A nanobody interface with the hydrogenase assembly chaperone HypC/HupF

A phenylalanine on a beta strand offers a broad, nonpolar ring at one site on HypC/HupF, a bacterial hydrogenase assembly chaperone. Around it, strands and loops supply histidines and aliphatic side chains. Here we follow a ranked series of nanobody variants against this surface. Every structure and outcome comes from computation, and none has been confirmed by experiment.

The target sequence is: MCLAIPARIVSIEDFLAKVDMMGNERVVGTHLVPDAQVGDYVLVHAGFAIEVVDQRYAEETVELLIEEANAREEL

The starting nanobody is: EVQLVESGGRLVRTGGSLRLSCAASGRNFSSYVYGWFRQAPGKEREVVAAILVSINKTWHADFVKGRFTISRDNAKNTVYLQMNSLKPEDTAVYYCAAMRIDLESGTMEEYWGQGTQVTVSS

Numbering runs sequentially along each chain, without an antibody scheme. At the start, the binder's CDR1 loop meets that phenylalanine, target F48. CDR2 covers a patch including target L32, P34, H45 and I50, CDR3 reaches target L16, H31 and G47, and framework residue V47 rests against target F15. Each round makes one mutation in the parent, the best design so far, and is judged against it.

Round 1 makes L52V in CDR2, where the binder's leucine lies against target L32. The mutation is computed to be unfavorable, and the parent stays. The variant cannot be placed on the target with confidence, so there are no new contacts to read. Valine is shorter and branches closer to the backbone, which may keep it from filling the same space.

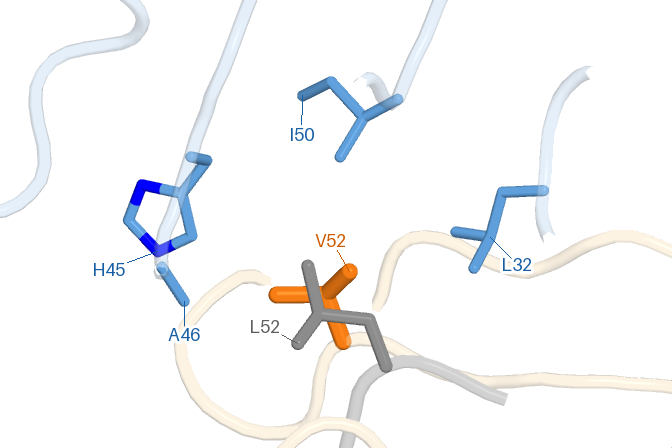
Binder mutation L52V, with the old side chain in gray, the new one in orange, and target L32, H45, A46 and I50 in blue. The close-ups each come from a single predicted structure, whose polar contacts are dashed; some don't hold up in repeat predictions, and the text doesn't count them.

Round 2 moves next door with I51L, replacing an isoleucine that only grazes target L32. The computed effect is neutral, so I51 remains. Leucine makes equally faint contact, while elsewhere binder I101 gains target F48 and binder M108 loses target H31. So marginal a position probably has little reason to prefer either isomer.

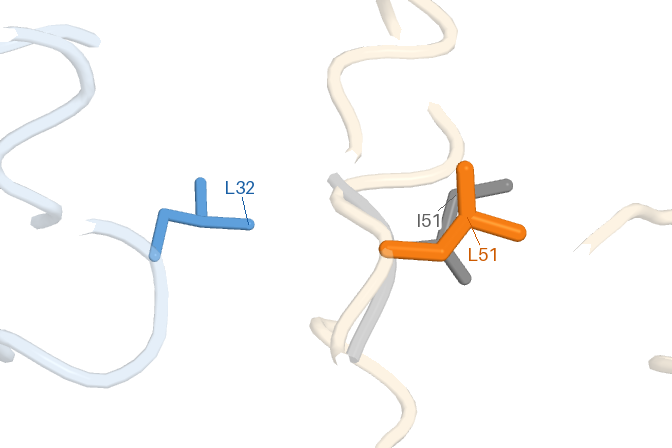
Binder mutation I51L beside target L32.

In round 3, L52I changes the shape of the leucine that touches target L32. This is computed to be unfavorable and is not kept. No reliable bound arrangement emerges. Because isoleucine matches leucine in size and is similarly hydrophobic, the likely issue is where the side chain branches.

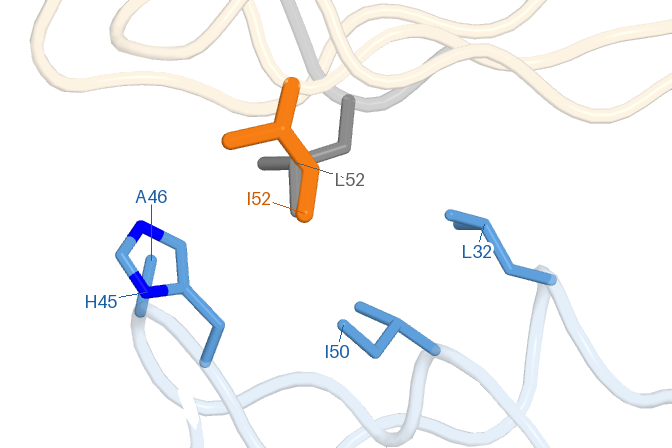
Binder mutation L52I with target L32, H45, A46 and I50.

Round 4 tries I55L at a CDR2 position that contacts target C2, H45 and I50. The result is computed to be neutral, leaving the parent as it is. Leucine retains only the H45 contact, which suggests that touching C2 and I50 from here adds little.

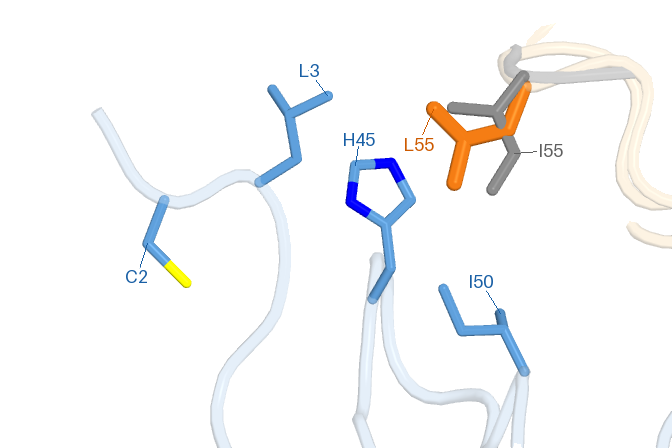
Binder mutation I55L among target C2, L3, H45 and I50.

Round 5 turns to CDR3 with M99Y, where methionine sits against target H31. The mutation is computed to be favorable, and this variant becomes the parent. Tyrosine keeps H31 and also reaches target F48, as does binder I101. A broad, rigid ring plausibly spans the histidine and phenylalanine better than a slender, flexible methionine.

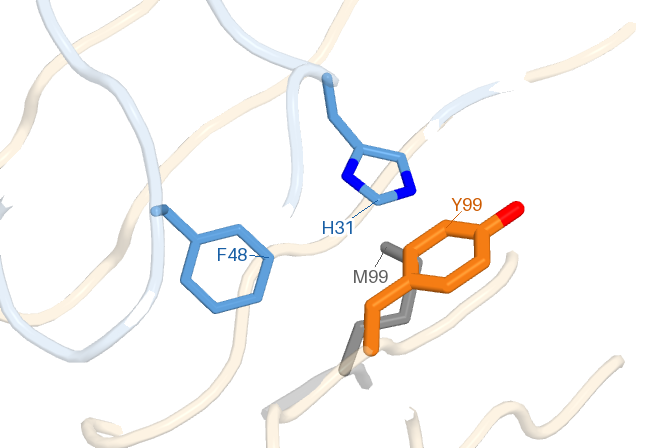
Binder mutation M99Y with target H31 and F48.

In round 6, G106Y puts a large side chain on a CDR3 glycine that just brushes target V27. It is computed to make no appreciable difference, and glycine stays. The tyrosine only skims target R26 and V27, so it probably buries too little surface to matter.

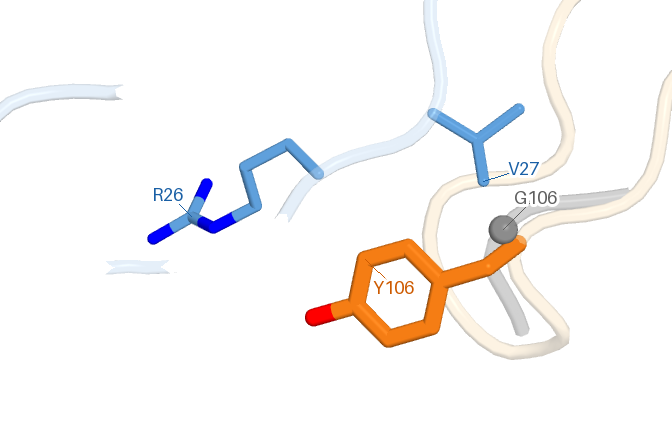
Binder mutation G106Y near target R26 and V27.

Round 7 makes K57Y in CDR2, where lysine lies along target L32 and I50. Computed to be strongly unfavorable, the mutation is dropped. Tyrosine keeps both contacts and even adds a hydrogen bond to the backbone of I50, while binder I55 loses touch with I50. A similar loss is tolerated in round 4, so the contacts do not explain the size of the penalty. One possibility is that lysine's flexible hydrocarbon stem fits where a rigid ring is awkward.

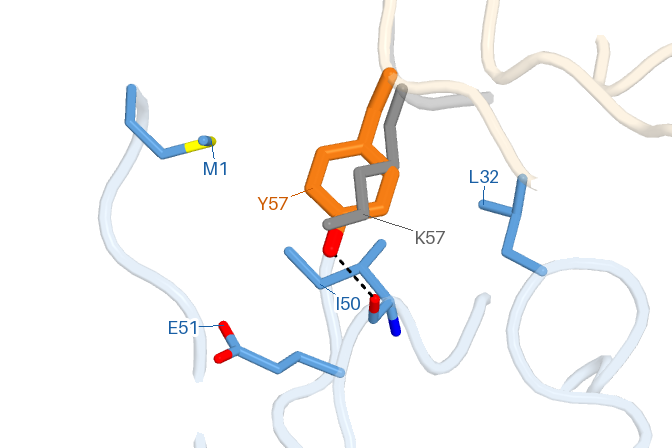
Binder mutation K57Y with target M1, L32, I50 and E51.

Round 8 brings I101T to a CDR3 residue that contacts target G47 and F48. The outcome is computed to be neutral, and the parent keeps isoleucine. Threonine holds both contacts and forms a hydrogen bond to the G47 backbone. That bond may simply offset the smaller nonpolar surface and the cost of taking a hydroxyl out of water.

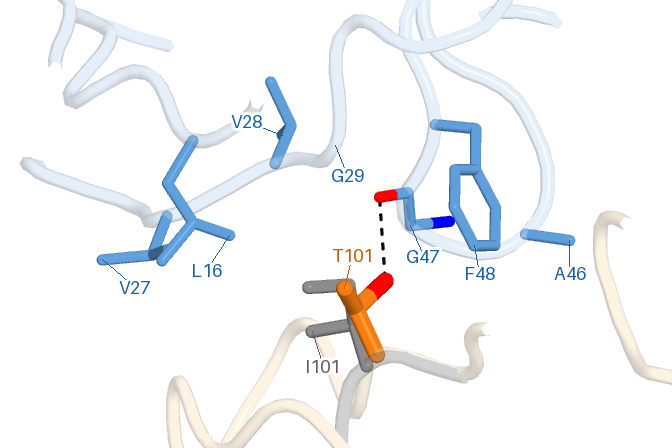
Binder mutation I101T with target residues including V28, G29, G47 and F48.

Round 9 repeats L52I, now in the parent carrying Y99, whose L52 still rests against target L32. This time the mutation is computed to be strongly unfavorable, and leucine stays. Again the complex cannot be modelled confidently. The tyrosine in CDR3 apparently cannot compensate for an altered shape at position 52.

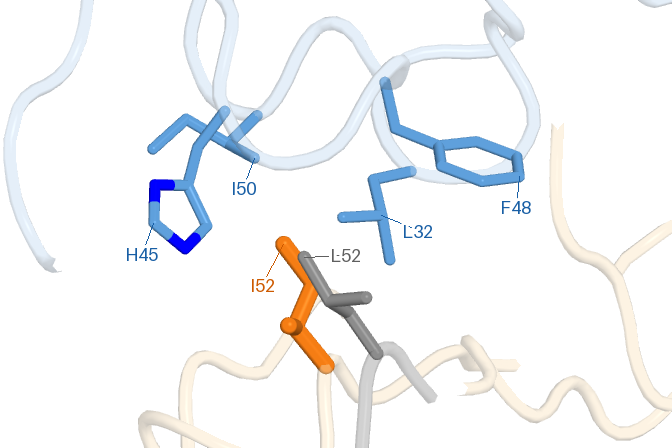
Binder mutation L52I with target L32, H45, F48 and I50.

In round 10, R100K replaces a CDR3 arginine that has only glancing contact with target F48. The exchange is computed to be neutral and is not carried forward. Lysine is just as peripheral and preserves the positive charge, so the target probably encounters much the same surface.

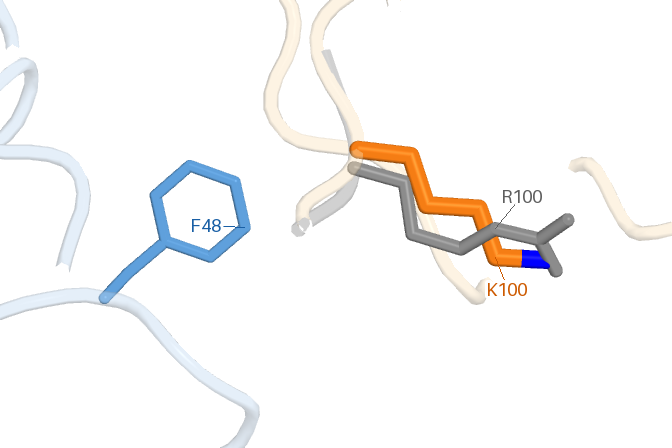
Binder mutation R100K beside target F48.

Round 11 makes Y99K, changing the tyrosine that spans target H31 and F48. The effect is computed to be strongly unfavorable, so Y99 remains. The prediction offers no dependable placement for this variant. With tyrosine ranked above methionine and lysine faring poorly, the position seems to favor broad, uncharged surface, perhaps because a charge would be costly to bury against those rings.

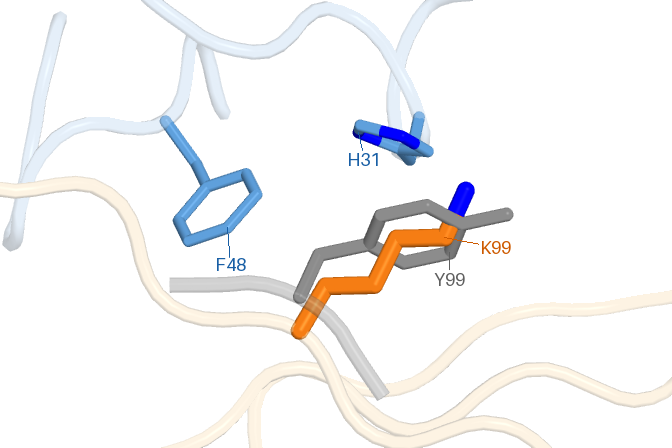
Binder mutation Y99K with target H31 and F48.

Round 12 tries L52F, putting an aromatic ring in place of the leucine next to target L32. It is computed to be strongly unfavorable, and the parent is unchanged. Without a trustworthy model of the complex, we can only infer that the ring is too bulky or too flat. Together with valine and isoleucine, it suggests that hydrophobicity alone is not enough here.

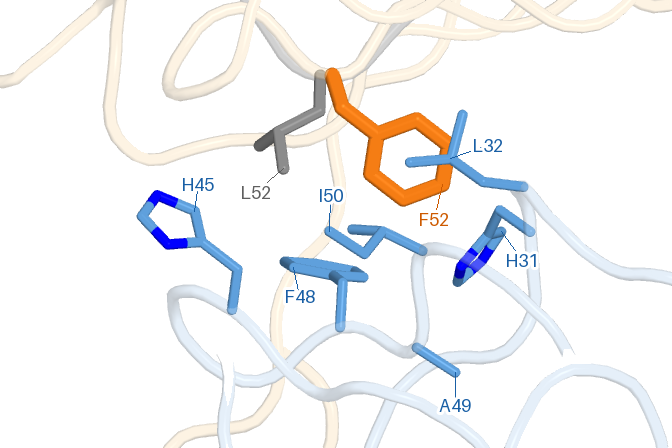
The binder's L52F variant laid onto the earlier design's pose, with target H31, L32, H45, F48, A49 and I50.

Round 13 moves to CDR1 with V33L, where the parent's valine touches target H31 and F48. This mutation is computed to be favorable and joins Y99 in a new parent. Leucine keeps those contacts and extends to target L32. Elsewhere, binder L52 gains target F48 and binder L103 gains target M21 and R26, while binder I101 loses target G47 and binder M108 loses target H31. The longer side chain probably fills a gap at the center, although the wider resettling may also contribute.

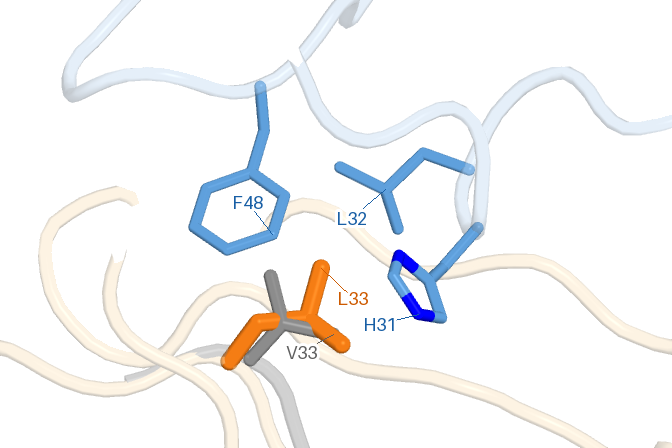
Binder mutation V33L with target H31, L32 and F48.

In round 14, S54E places an acidic side chain on a CDR2 position where serine scarcely reaches target H45. The computed result is neutral, and serine is retained. Glutamate forms a hydrogen bond to H45. Meanwhile binder I101 trades target V28 for G47, and binder L103 comes away from target M21 and R26. These shifts may cancel out, or the new bond may be worth little in competition with water.

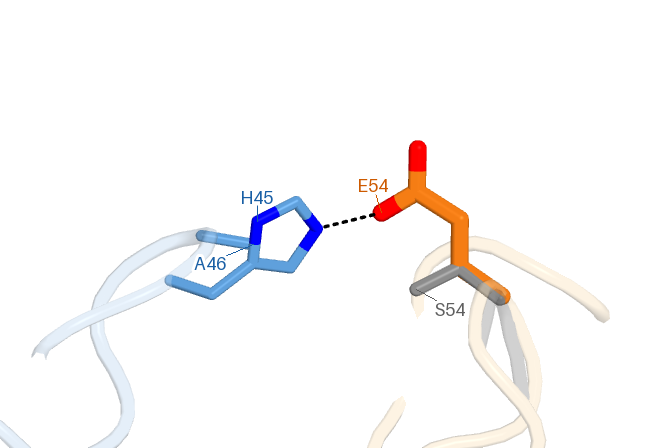
Binder mutation S54E near target H45 and A46.

Round 15 makes S54A, removing the hydroxyl from the same serine at the fringe of target H45. This too is computed to be neutral, and the parent stands. Alanine has no consistent contact with the target. Since serine, glutamate and alanine rank alike, this side chain appears to contribute little.

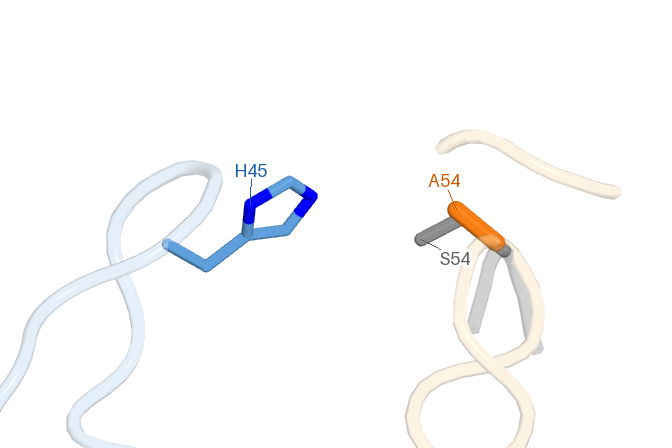
Binder mutation S54A beside target H45.

Round 16 tries W59M in CDR2, where tryptophan covers target L32 and P34. The change is computed to be favorable, so the parent now carries M59 along with L33 and Y99. Methionine touches the same residues, and binder D62 in the framework comes close to target D35, a pairing of negative charges that would normally repel. The contacts therefore do not account for the gain. A flexible chain may follow this target loop more easily than a large, rigid indole.

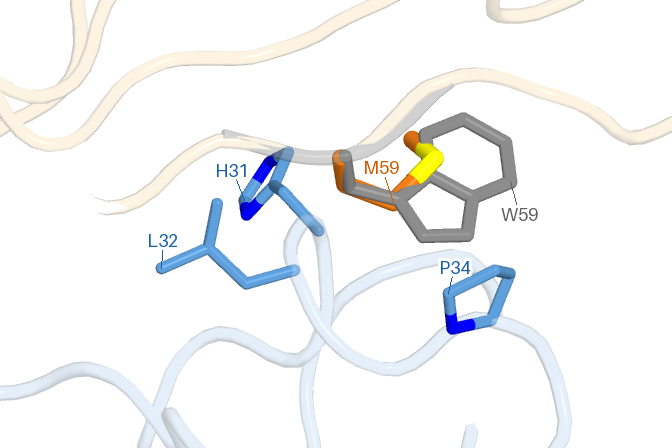
Binder mutation W59M with target H31, L32 and P34.

Round 17 makes L52N, at a leucine that now contacts both target L32 and F48. The mutation is computed to be strongly unfavorable and is set aside. Asparagine makes only faint contact with target L32 and H45 and no longer engages F48. It branches at the same point as leucine, but its polar amide is probably a poor partner for these nonpolar side chains.

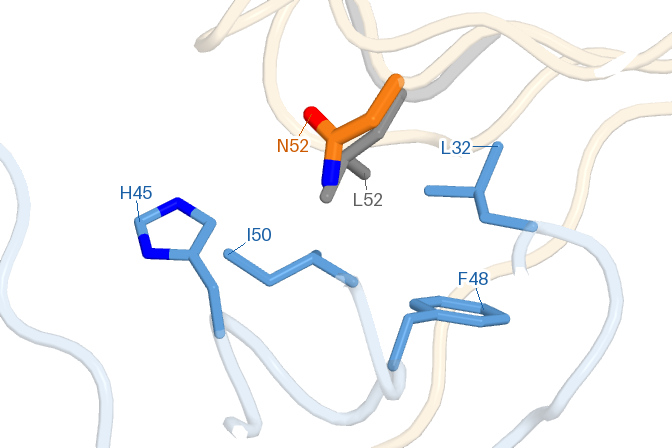
Binder mutation L52N with target L32, H45, F48 and I50.

The best design overall is the parent from round 16, carrying V33L, W59M and M99Y. Relative to the start, the combination is computed to be strongly favorable, and its interface is predicted with confidence.

Its sequence is: EVQLVESGGRLVRTGGSLRLSCAASGRNFSSYLYGWFRQAPGKEREVVAAILVSINKTMHADFVKGRFTISRDNAKNTVYLQMNSLKPEDTAVYYCAAYRIDLESGTMEEYWGQGTQVTVSS

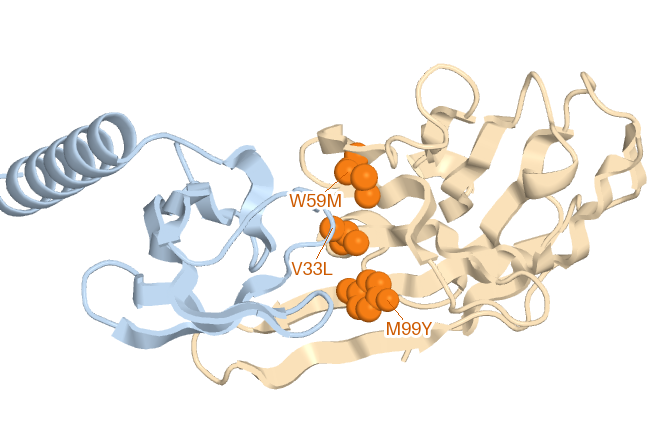
The whole final complex, with the target in pale blue, the binder in pale orange and the side chains that differ from the start as orange spheres.

For this target, the predictions favor a closely fitted, largely nonpolar surface over H31, L32 and F48. On the binder, that means leucine rather than valine at 33, tyrosine at 99 to span the target's rings, and leucine at 52, where both shape and hydrophobicity seem to matter. Beside this core, they favor flexible chains, with binder K57 along target L32 and I50 and binder M59 over target L32 and P34. The modelled interface also has binder F37 and V47 against target F15, binder L103 against target M21, R26 and G47, and binder M108 against target L16, although no mutation tests these positions.

Binder positions 51, 54, 55, 100, 101 and 106 tolerate the substitutions tried, and none of the variants that add a hydrogen bond ranks above its parent. The predictions favor preserving the fit of the core and avoiding beta-branched, aromatic or polar replacements at binder position 52, lysine at 99 and tyrosine at 57.